Fitting an antibody to the acidic and hydrophobic surface of a HigA antidote protein

A surface that places carboxylates beside hydrophobic side chains poses a chemical problem. The nonpolar groups favor being covered, whereas the charged groups are costly to take out of water unless they receive polar partners. The target here, a HigA family addiction module antidote protein from Alphaproteobacteria, presents such a surface to an antibody Fv. All structures and binding outcomes described here are computed estimates, and none has been measured.

The target sequence is: MPRTRTHPGEVLREEFMKPLNLSANALALALRVPATRIGDIIRTEKPRAVTADTAIRLARYFGTSPEFWLNLQSAYDLSCTLADRGAAIERDVRPRKEVAA

The starting design is: VH: QVQLVESGGGLIQPGGSLRLSCAVSGFTFSKYRMTWVRQAPGKGLEWVSVIWRLGVELYADSVVGRFTISRDNSKNTLYLQMNSLRAEDTAVYYCASYELTARSFGSISYWGQGTLVTVSS VL: DIQMTQSPSTLSASVGDRVTITCRASQSITNFLAWYQQKPGKAPKLLIYDTSKLKSGVPSRFSGSGSGTEFTLTISSLQPDDFATYYCQQANFEGIATFGQGTKVDIK

Modelled complex:
């Protein structure tokens, strides 16, 4: 089974907020979003997805690109789906056959 | 004392491969973002790649798809696998680490002495 | 992508002179700017981070200023030890680093 990738909320918590001693409330105020949005994104259980809106706000605040956050989210979603359903999909969906040119 | 010691440089033909290593001591390696910066002879500094504590990897456009950064936290070692080498990859390659403090986050505080890679026919 | 342009490319100055090096970013980088000194045959050394903060152990004759797209490194009274090439760097939390092309300071 492929390993699940790191959720962008874990990256936000561990690589940005902790080193800066930045609380969820303080970040939410800076981003002009509800504190519960940040809390839900960074929690360890059932983390909330980073949307385009949140990605743009994070990018502005931290000096990243918005794509940085969205690519992390996409990699996480793909890895989770492969772990949960990958074997079933491989069993149920056959590759299209191609005749070598 | 903090030390970053690069090795693995040398002369290689175009299309060849090399693996650079950087042995790190004097700080808790697993807590730092690590980077490679190169400098062609007589030229300026060019960022190559970074690897984060959690394993996120970023690459300069000039090397993406050809170079792979990795780390082994149990050996305190940073790696750069360089494939499909070109003459324009000729440079001194520096191993370096980012500063951890909030004020200097994104600046590069510790540098090795570099290892020379020469790509020539 | 952000480009960092330094001026001048080289300069000559006498000991005791005030030296100013300019760095221009192609887009605003707010205060995410660092300065490095590199002597021949040596690795670069961080001088200034966050535009104006001196790294520990750096002499107080070095100072940085600016914001947005325009930044300066100033050496208030040039010393013989300041013979080097200086680089600005756009810093960010992703760890993508973009360097200026460098400014060589020759001391007479």
């Amino acid at each position: 089974m492929p390993r699940t990738r790191t959720h962008p909320g874990e990256v936000l918590r561990e690589e940005f907020m902790k080193p800066l001693n930045l609380s969820a409330n303080a970040l939410a105020l800076a981003l002009r979003v509800p504190a519960t949005r940040i809390g839900d994104i960074i929690r360890t259980e059932k983390p909330r997805a980073v949307t385009a809106d949140t990605a743009i706000r994070l990018a502005r605040y931290f000096g990243t690109s918005p794509e940085f956050w969205l690519n992390l989210q996409s990699a996480y979603d793909l890895s989770c789906t492969l772990a949960d359903r990958g074997a079933a999909i491989e069993r149920d969906v056959r590759p299209r056959k191609e005749v070598a040119a | 004392q903090v030390q970053l010691v690069e090795s693995g440089g040398g002369l290689i033909q175009p299309g060849g491969s090399l693996r650079l290593s950087c042995a790190v001591s004097g700080f808790t390696f697993s807590k730092y973002r690590m980077t490679w910066v190169r400098q062609a002879p007589g030229k300026g500094l060019e960022w190559v790649s970074v690897i984060w504590r959690l394993g996120v990897e970023l690459y300069a456009d000039s090397v993406v798809g050809r170079f792979t950064i990795s780390r082994d936290n149990s050996k305190n070692t940073l790696y750069l696998q360089m494939n499909s080498l070109r003459a324009e990859d000729t440079a001194v390659y520096y191993c370096a680490s980012y500063e951890l403090t909030a004020r200097s986050f994104g600046s590069i505080s510790y540098w090795g002495q570099g290892t020379l890679v020469t790509v020539s026919s | 992508d952000i480009q960092m342009t330094q001026s001048p490319s080289t300069l000559s100055a006498s000991v005791g002179d005030r030296v100013t090096i300019t760095c221009r970013a192609s887009q605003s980088i707010t205060n995410f700017l660092a300065w490095y000194q590199q002597k021949p045959g040596k690795a670069p050394k961080l001088l200034i981070y966050d535009t104006s903060k001196l790294k520990s152990g750096v002499p107080s004759r070095f100072s940085g200023s600016g914001s947005g797209t325009e930044f300066t490194l100033t050496i208030s009274s040039l010393q013989p030890d300041d013979f080097a090439t200086y680089y600005c760097q756009q810093a960010n939390f992703e760890g993508i680093a973009t360097f200026g092309q460098g400014t060589k300071v020759d001391i007479k």

Numbering runs sequentially along each chain and follows no antibody scheme. Binder residues are marked VH or VL, and unmarked residues belong to the target. The site comprises the helical residues E10, V11, E14, E15, F16, P19, L20, F62, F68 and L72, together with a loop of G63, T64 and S65.

At the start, VH R33 forms a salt bridge with E15, and VH R53 pairs with E14 and E15. VH W52 lies against V11, E15, F16 and F68, while VL F93 covers F16, L20 and F62. VL E94 hydrogen bonds to S65. Each step mutates the best design so far and is compared with it.

Step 1 changes L to E at position 54 of VH, in CDR-H2. In this variant, the predicted bond with the target is weaker than in the starting design. The leucine rests against E10, E14 and E15, and its backbone hydrogen bonds to E15. The glutamate variant has no reliable modelled pose, but repulsion from the neighboring carboxylates is a plausible cause.

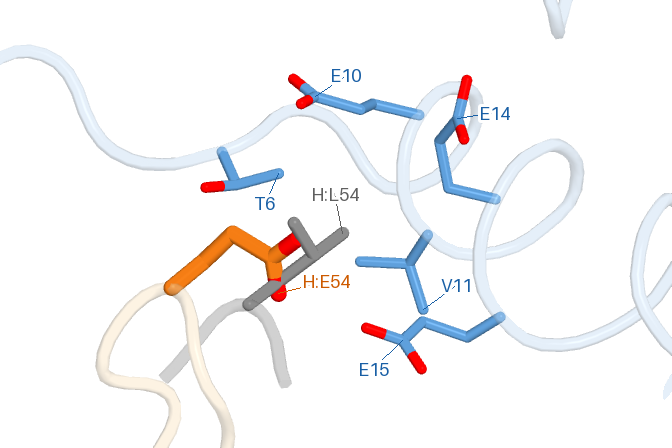
VH L to E at position 54 near E10, E14 and E15, with the old side chain gray, the new one orange and target residues blue. These views use one predicted model apiece and draw its polar contacts as dashes; a bond that most other predictions lack is treated as absent in the text.

Step 2 changes L to I at position 54 of VH. When isoleucine is introduced, the modelled complex is about as tight as before. It keeps the backbone hydrogen bond to E15 and trades contact with E10 for V11. Elsewhere, VH R53 reaches P19 but loses its salt bridge with E15. Gains and losses appear to balance, and leucine stays.

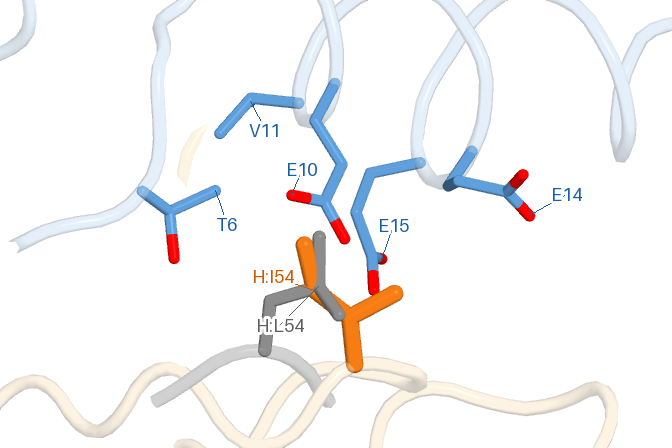
VH L to I at position 54, with E10, V11, E14 and E15.

Step 3 changes L to Y at position 54 of VH. Against the target, this variant is predicted to perform worse than the best design so far. Its placement is too uncertain to show what replaces the leucine contacts. A rigid aromatic ring may fit poorly against the helix.

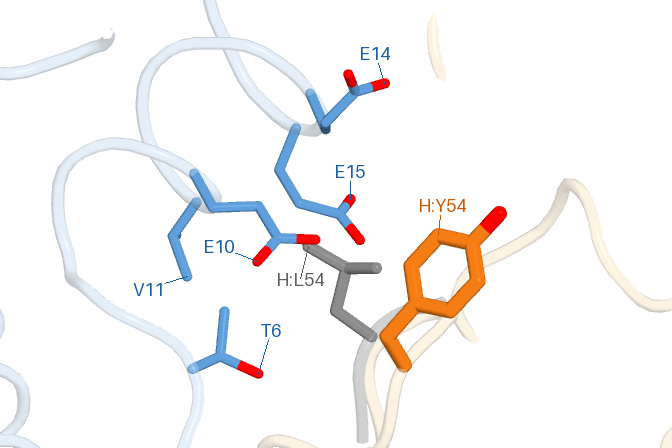
VH L to Y at position 54, laid onto the earlier design's pose beside E10, E14 and E15.

Step 4 changes F to H at position 105 of VH, in CDR-H3. Introduced into the binder, this mutation leaves predicted affinity about the same. The phenylalanine only grazes E15, and the histidine makes no lasting contact. New salt bridges from VH E57 to R3 and R5 bring no net benefit, and the mutation is not kept.

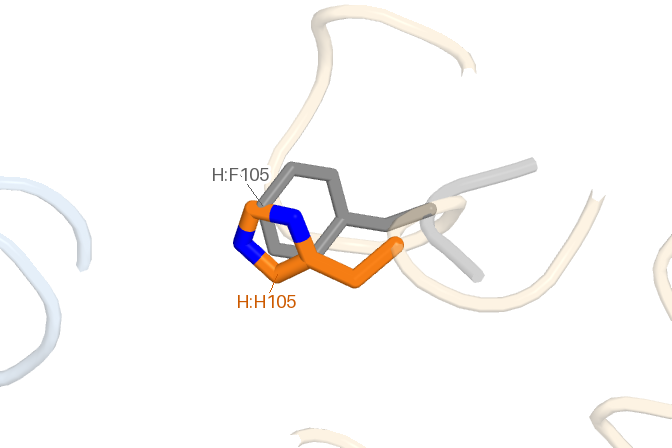
VH F to H at position 105, with the old binder laid onto the new pose and no target residue close enough to draw.

Step 5 changes L to N at position 54 of VH. Following this mutation, the complex is predicted to be less stable. Again the model finds no dependable arrangement. Asparagine is close to leucine in size and is uncharged, which suggests that losing nonpolar surface can be costly here even without repulsion.

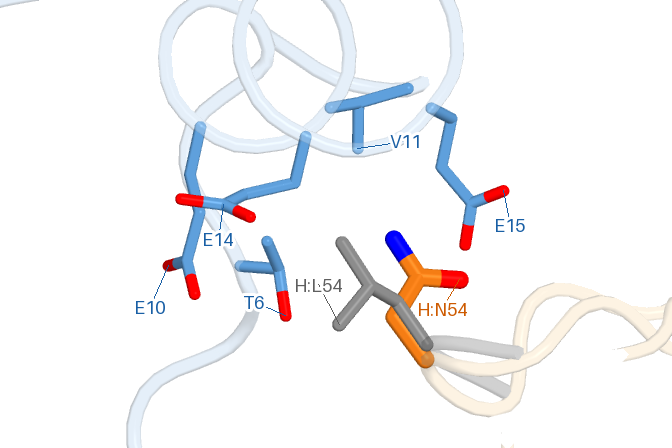
VH L to N at position 54, laid onto the earlier design's pose near E10, E14 and E15.

Step 6 changes F to W at position 32 of VL, in CDR-L1. In this variant, the computed bond with the target is about as strong as in the best design so far. The phenylalanine brushes F62 and G63, whereas the larger indole settles against F62. This peripheral contact apparently adds little, and phenylalanine remains.

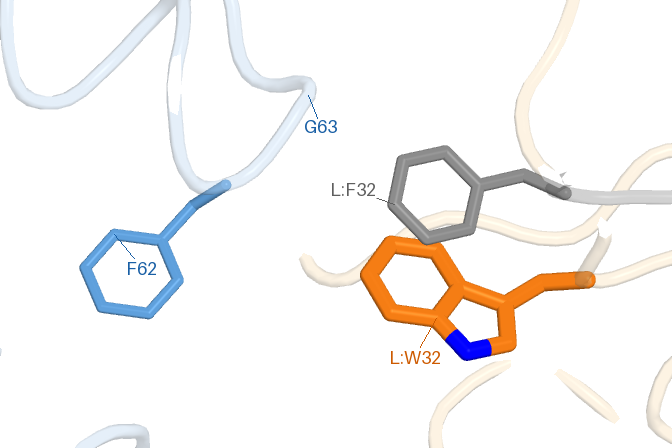
VL F to W at position 32, with F62 and G63.

Step 7 combines L to G at position 54 of VH with F to W at position 93 of VL, in CDR-L3. When both are introduced, the predicted tightness of the complex is essentially no different. The pose, however, changes. VH G54 makes a main-chain hydrogen bond with the backbone of E14, and VL W93 meets T6, V11 and L72 in place of F16, L20 and F62. This result says little about either mutation in the original pose, and neither is kept.

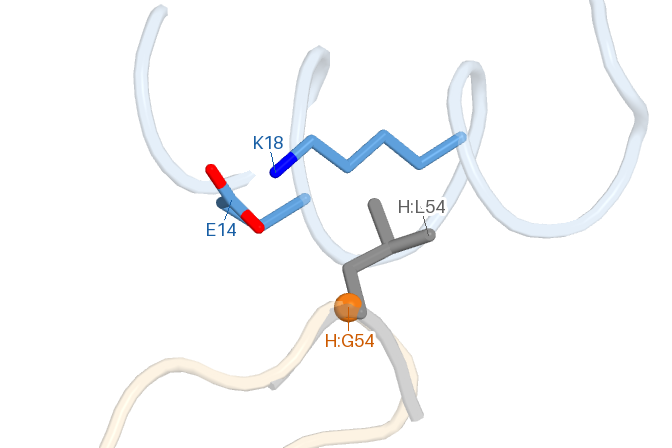
VH L to G at position 54 near E14 and K18, with the old binder laid onto the new pose.

Step 8 changes L to A at position 54 of VH. Against the target, the alanine variant is expected to perform worse than the best design so far. No trustworthy pose emerges. A methyl group probably covers too little of the helix surface that leucine occupies, and the starting design still stands.

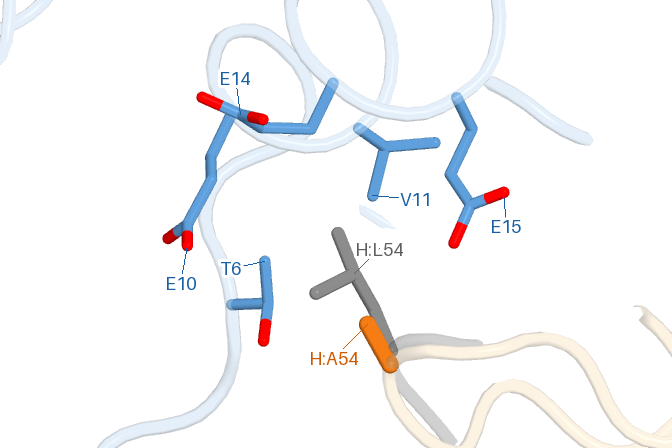
VH L to A at position 54, laid onto the earlier design's pose near E10, E14 and E15.

Step 9 changes F to G at position 93 of VL. Introduced into the binder, this mutation gives a predicted affinity that is greatly improved. The ring's contacts with F16, L20 and F62 give way to hydrogen bonding between the glycine backbone and the backbones of F62 and G63. VH F105 now covers F16 and L20, and VL F32 lies against F62. Removing the side chain probably lets the main chains approach while other aromatic residues take over the hydrophobic surface. The gain comes despite the loss of the salt bridges from VH R33 and VH R53 to E14 and E15. This variant becomes the best design so far.

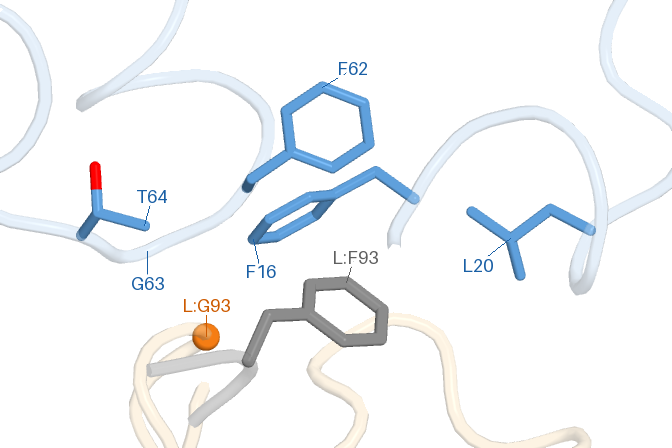
VL F to G at position 93, with F16, L20, F62, G63 and T64.

Step 10 changes L to R at position 54 of VH. Following this mutation, the modelled complex is about equally stable. Arginine preserves the leucine's contacts with E14 and E15, including the backbone hydrogen bond, and adds salt bridges with E10 and E15. The cost of taking these charges out of water may cancel their attraction. Leucine is retained.

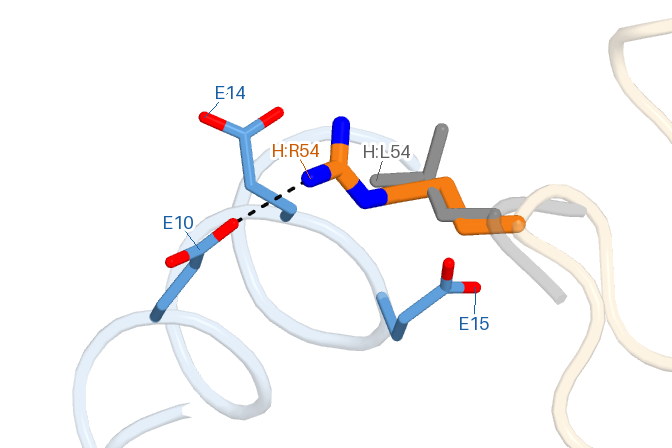
VH L to R at position 54, with E10, E14 and E15.

Step 11 changes R to Y at position 33 of VH, in CDR-H1. In this variant, the predicted bond with the target is weaker than in the best design so far. The arginine only skims E15 and F16, whereas tyrosine lies against E15 and hydrogen bonds to it. Yet the pose shifts, pulling VH F105 off F16 and L20 and breaking the hydrogen bond from VH R53 to the E14 backbone. These losses seem to outweigh the gains, which include a restored salt bridge from VH R53 to E15. Arginine stays.

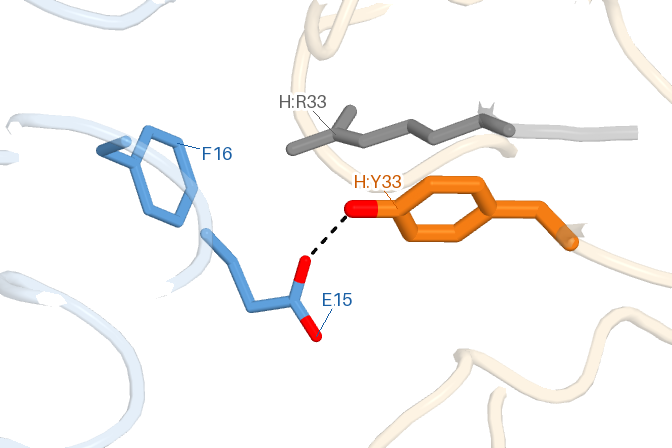
VH R to Y at position 33, with E15 and F16.

Step 12 combines I to M at position 108 of VH, in CDR-H3, with E to R at position 94 of VL, in CDR-L3. When both are introduced, the predicted complex is weaker. Neither residue at VH position 108 contacts the target consistently. VL E94 touches T64 and F68 and hydrogen bonds to S65, including its backbone. The arginine instead bonds to the G63 backbone and gives up S65 and F68, while the pose shifts and VH F105 leaves F16. The lost S65 bonding is a likely cause, although the mutations are not tested separately. Both are discarded.

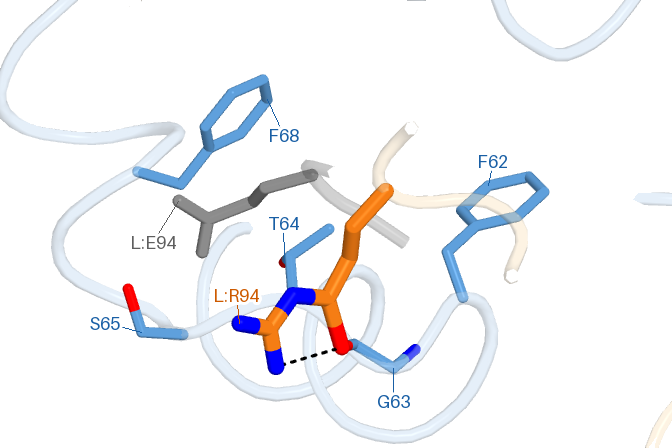
VL E to R at position 94, with G63, T64, S65 and F68.

Step 13 combines W to H at position 52 of VH, in CDR-H2, with T to I at position 101 of VH, in CDR-H3. Against the target, this variant is predicted to perform better than the best design so far. Histidine retains the tryptophan's contacts with E15 and F68 but releases V11 and F16. Isoleucine reaches P19 and L20, where threonine had no stable contact, and VH R33 regains its salt bridge with E15. A smaller, more polar ring may suit the carboxylate, and the added hydrocarbon may suit the nonpolar patch, but the credit cannot be divided. Both mutations are carried forward.

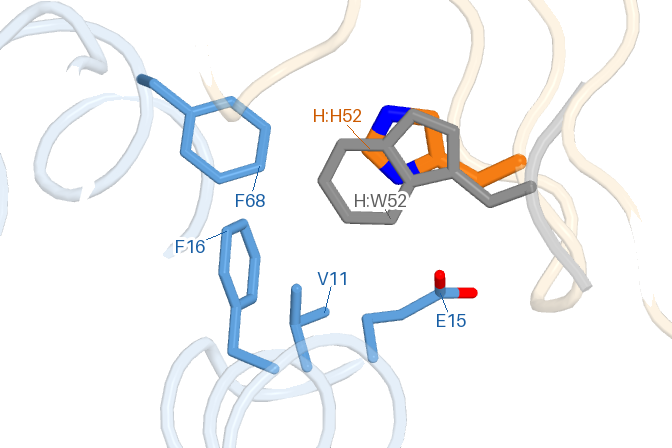
VH W to H at position 52, with V11, E15, F16 and F68.

Step 14 again changes L to I at position 54 of VH. Introduced into this binder, the mutation gives an improved predicted affinity. Isoleucine gives up E10 but keeps V11, E14, E15 and the backbone hydrogen bond. VH R33 now lies closely against E15, and VH R53 recovers its salt bridge to that residue, although VL F32 leaves F62. The same mutation made no clear difference in step 2, so its benefit appears to depend on its surroundings. It joins the best design so far.

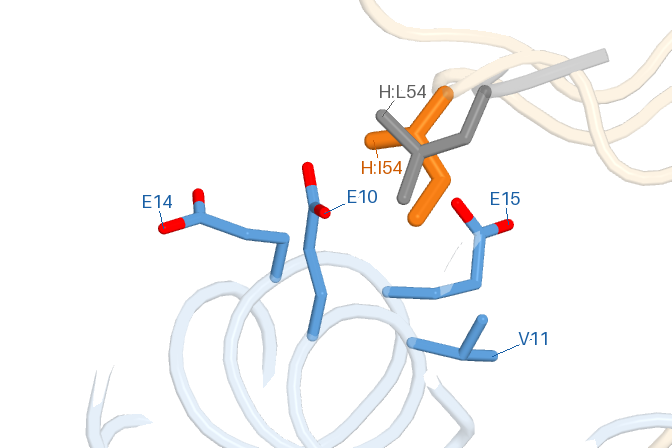
VH L to I at position 54, with E10, V11, E14 and E15.

Step 15 changes I to K at position 54 of VH. Following this mutation, the complex is predicted to be far less stable. Lysine keeps the backbone hydrogen bond and touches E14, but loses the close fit against V11 and E15 and forms no salt bridge. Both VH R33 and VH R53 lose their salt bridges with E15. Unlike the arginine of step 10, this cation seems to offer nothing in return for the hydrocarbon it replaces. Isoleucine stays.

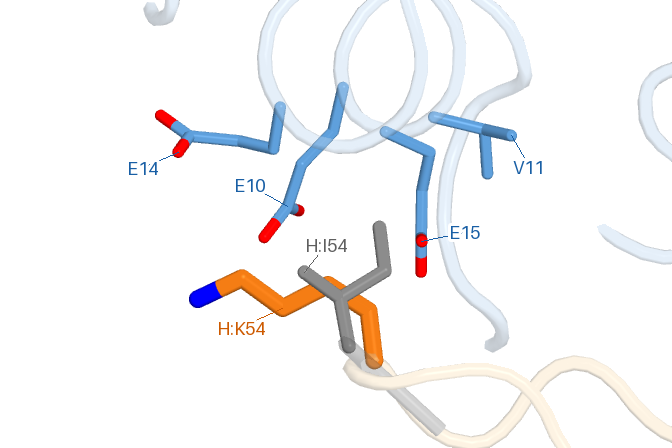
VH I to K at position 54, with E10, V11, E14 and E15.

Step 16 combines L to S at position 58 of VH, in CDR-H2, with G to L at position 93 of VL. In this variant, the predicted bond with the target is weaker than in the best design so far. VH L58 rests against F68, a contact that serine does not maintain. VL L93 reaches F16 and F62 but lacks the glycine's backbone hydrogen bond with G63. The salt bridges from VH R33 and VH R53 to E15 also disappear. This result alone cannot assign the loss, and neither mutation is kept.

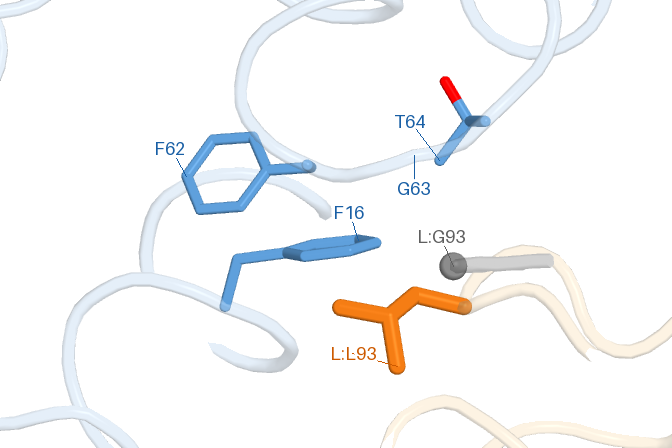
VL G to L at position 93, with F16, F62, G63 and T64.

Step 17 changes only L to S at position 58 of VH. When serine is introduced alone, the modelled complex is much weaker. The F68 contact vanishes, VH V56 leaves L72, and VH R53 loses its salt bridge with E15. The leucine therefore appears to brace CDR-H2 against the hydrophobic helix, and it is retained. This mutation is enough to account for the decline in step 16, where VL L93 may even have softened the loss.

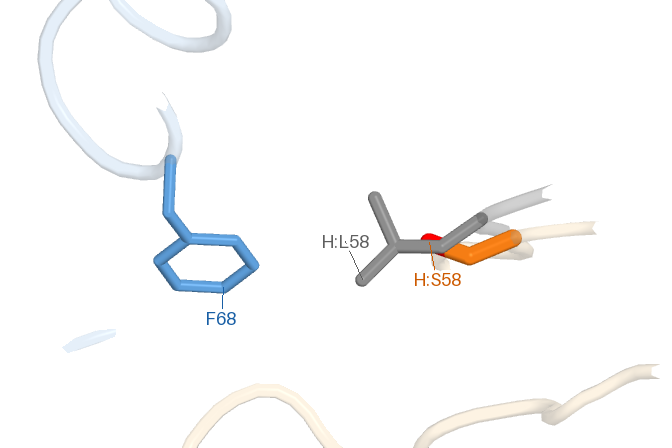
VH L to S at position 58, with F68.

Step 18 combines I to F at position 54 of VH with F to L at position 105 of VH. Against the target, this variant is predicted to perform far worse than the best design so far. VH F54 touches E14 and E15 but loses V11 and the backbone hydrogen bond. VH L105 gives up L20 and only grazes F62, and the arginine salt bridges to E15 are lost. A poor aromatic fit would agree with step 3, but either mutation could be responsible, and both are dropped.

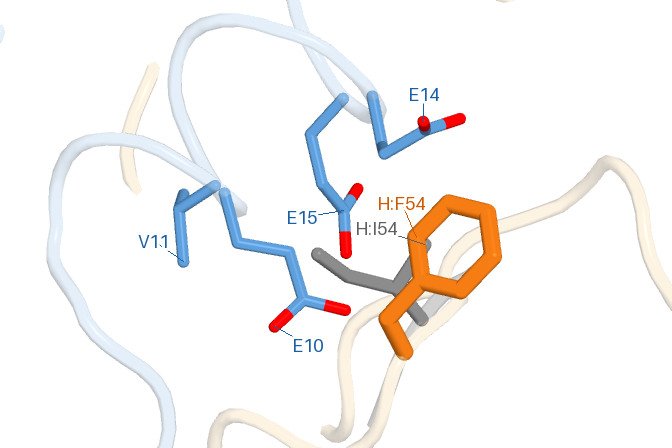
VH I to F at position 54, with E10, V11, E14 and E15.

The best design overall comes from step 14. It carries F to G at position 93 of VL and, in VH, W to H at position 52, L to I at position 54 and T to I at position 101. Its interface is modelled with confidence, and it is predicted to bind far better than the starting design.

Its sequence is: VH: QVQLVESGGGLIQPGGSLRLSCAVSGFTFSKYRMTWVRQAPGKGLEWVSVIHRIGVELYADSVVGRFTISRDNSKNTLYLQMNSLRAEDTAVYYCASYELIARSFGSISYWGQGTLVTVSS VL: DIQMTQSPSTLSASVGDRVTITCRASQSITNFLAWYQQKPGKAPKLLIYDTSKLKSGVPSRFSGSGSGTEFTLTISSLQPDDFATYYCQQANGEGIATFGQGTKVDIK

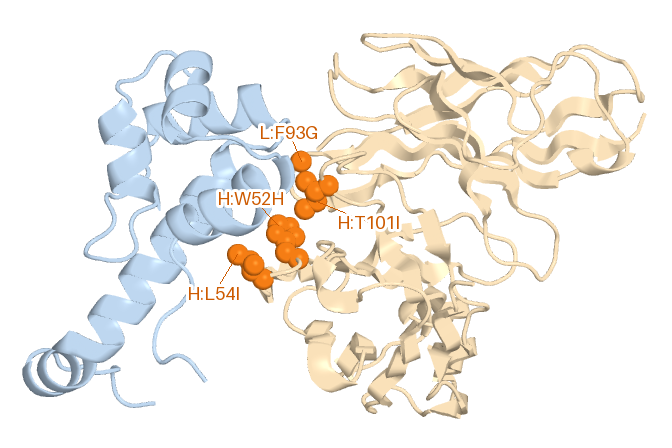
The whole final complex, with the target pale blue, the binder pale orange and side chains that differ from the start as orange spheres.

For this target, the predictions favor surrounding E15 with arginines at VH positions 33 and 53 and a backbone hydrogen bond from VH position 54. That position is best served by a branched aliphatic side chain, particularly isoleucine, against V11, E14 and E15. Arginine is tolerated there in the one setting tested, whereas glutamate, asparagine, alanine, tyrosine and lysine are disfavored. Extra salt bridges alone do not ensure a predicted gain.

On the hydrophobic surface, the predictions favor leucine at VH position 58 against F68, accompanied by VH V56 against V11 and L72 and VH F105 against L20. VH H52 and VH I101 are favored as a pair, with the isoleucine covering P19. At the target loop, they favor glycine at VL position 93 for backbone bonding with G63, and probably glutamate at VL position 94 for S65. They argue against a small polar residue at VH position 58, and against changes that pull CDR-H3 off the hydrophobic patch or strip E15 of its partners without compensation.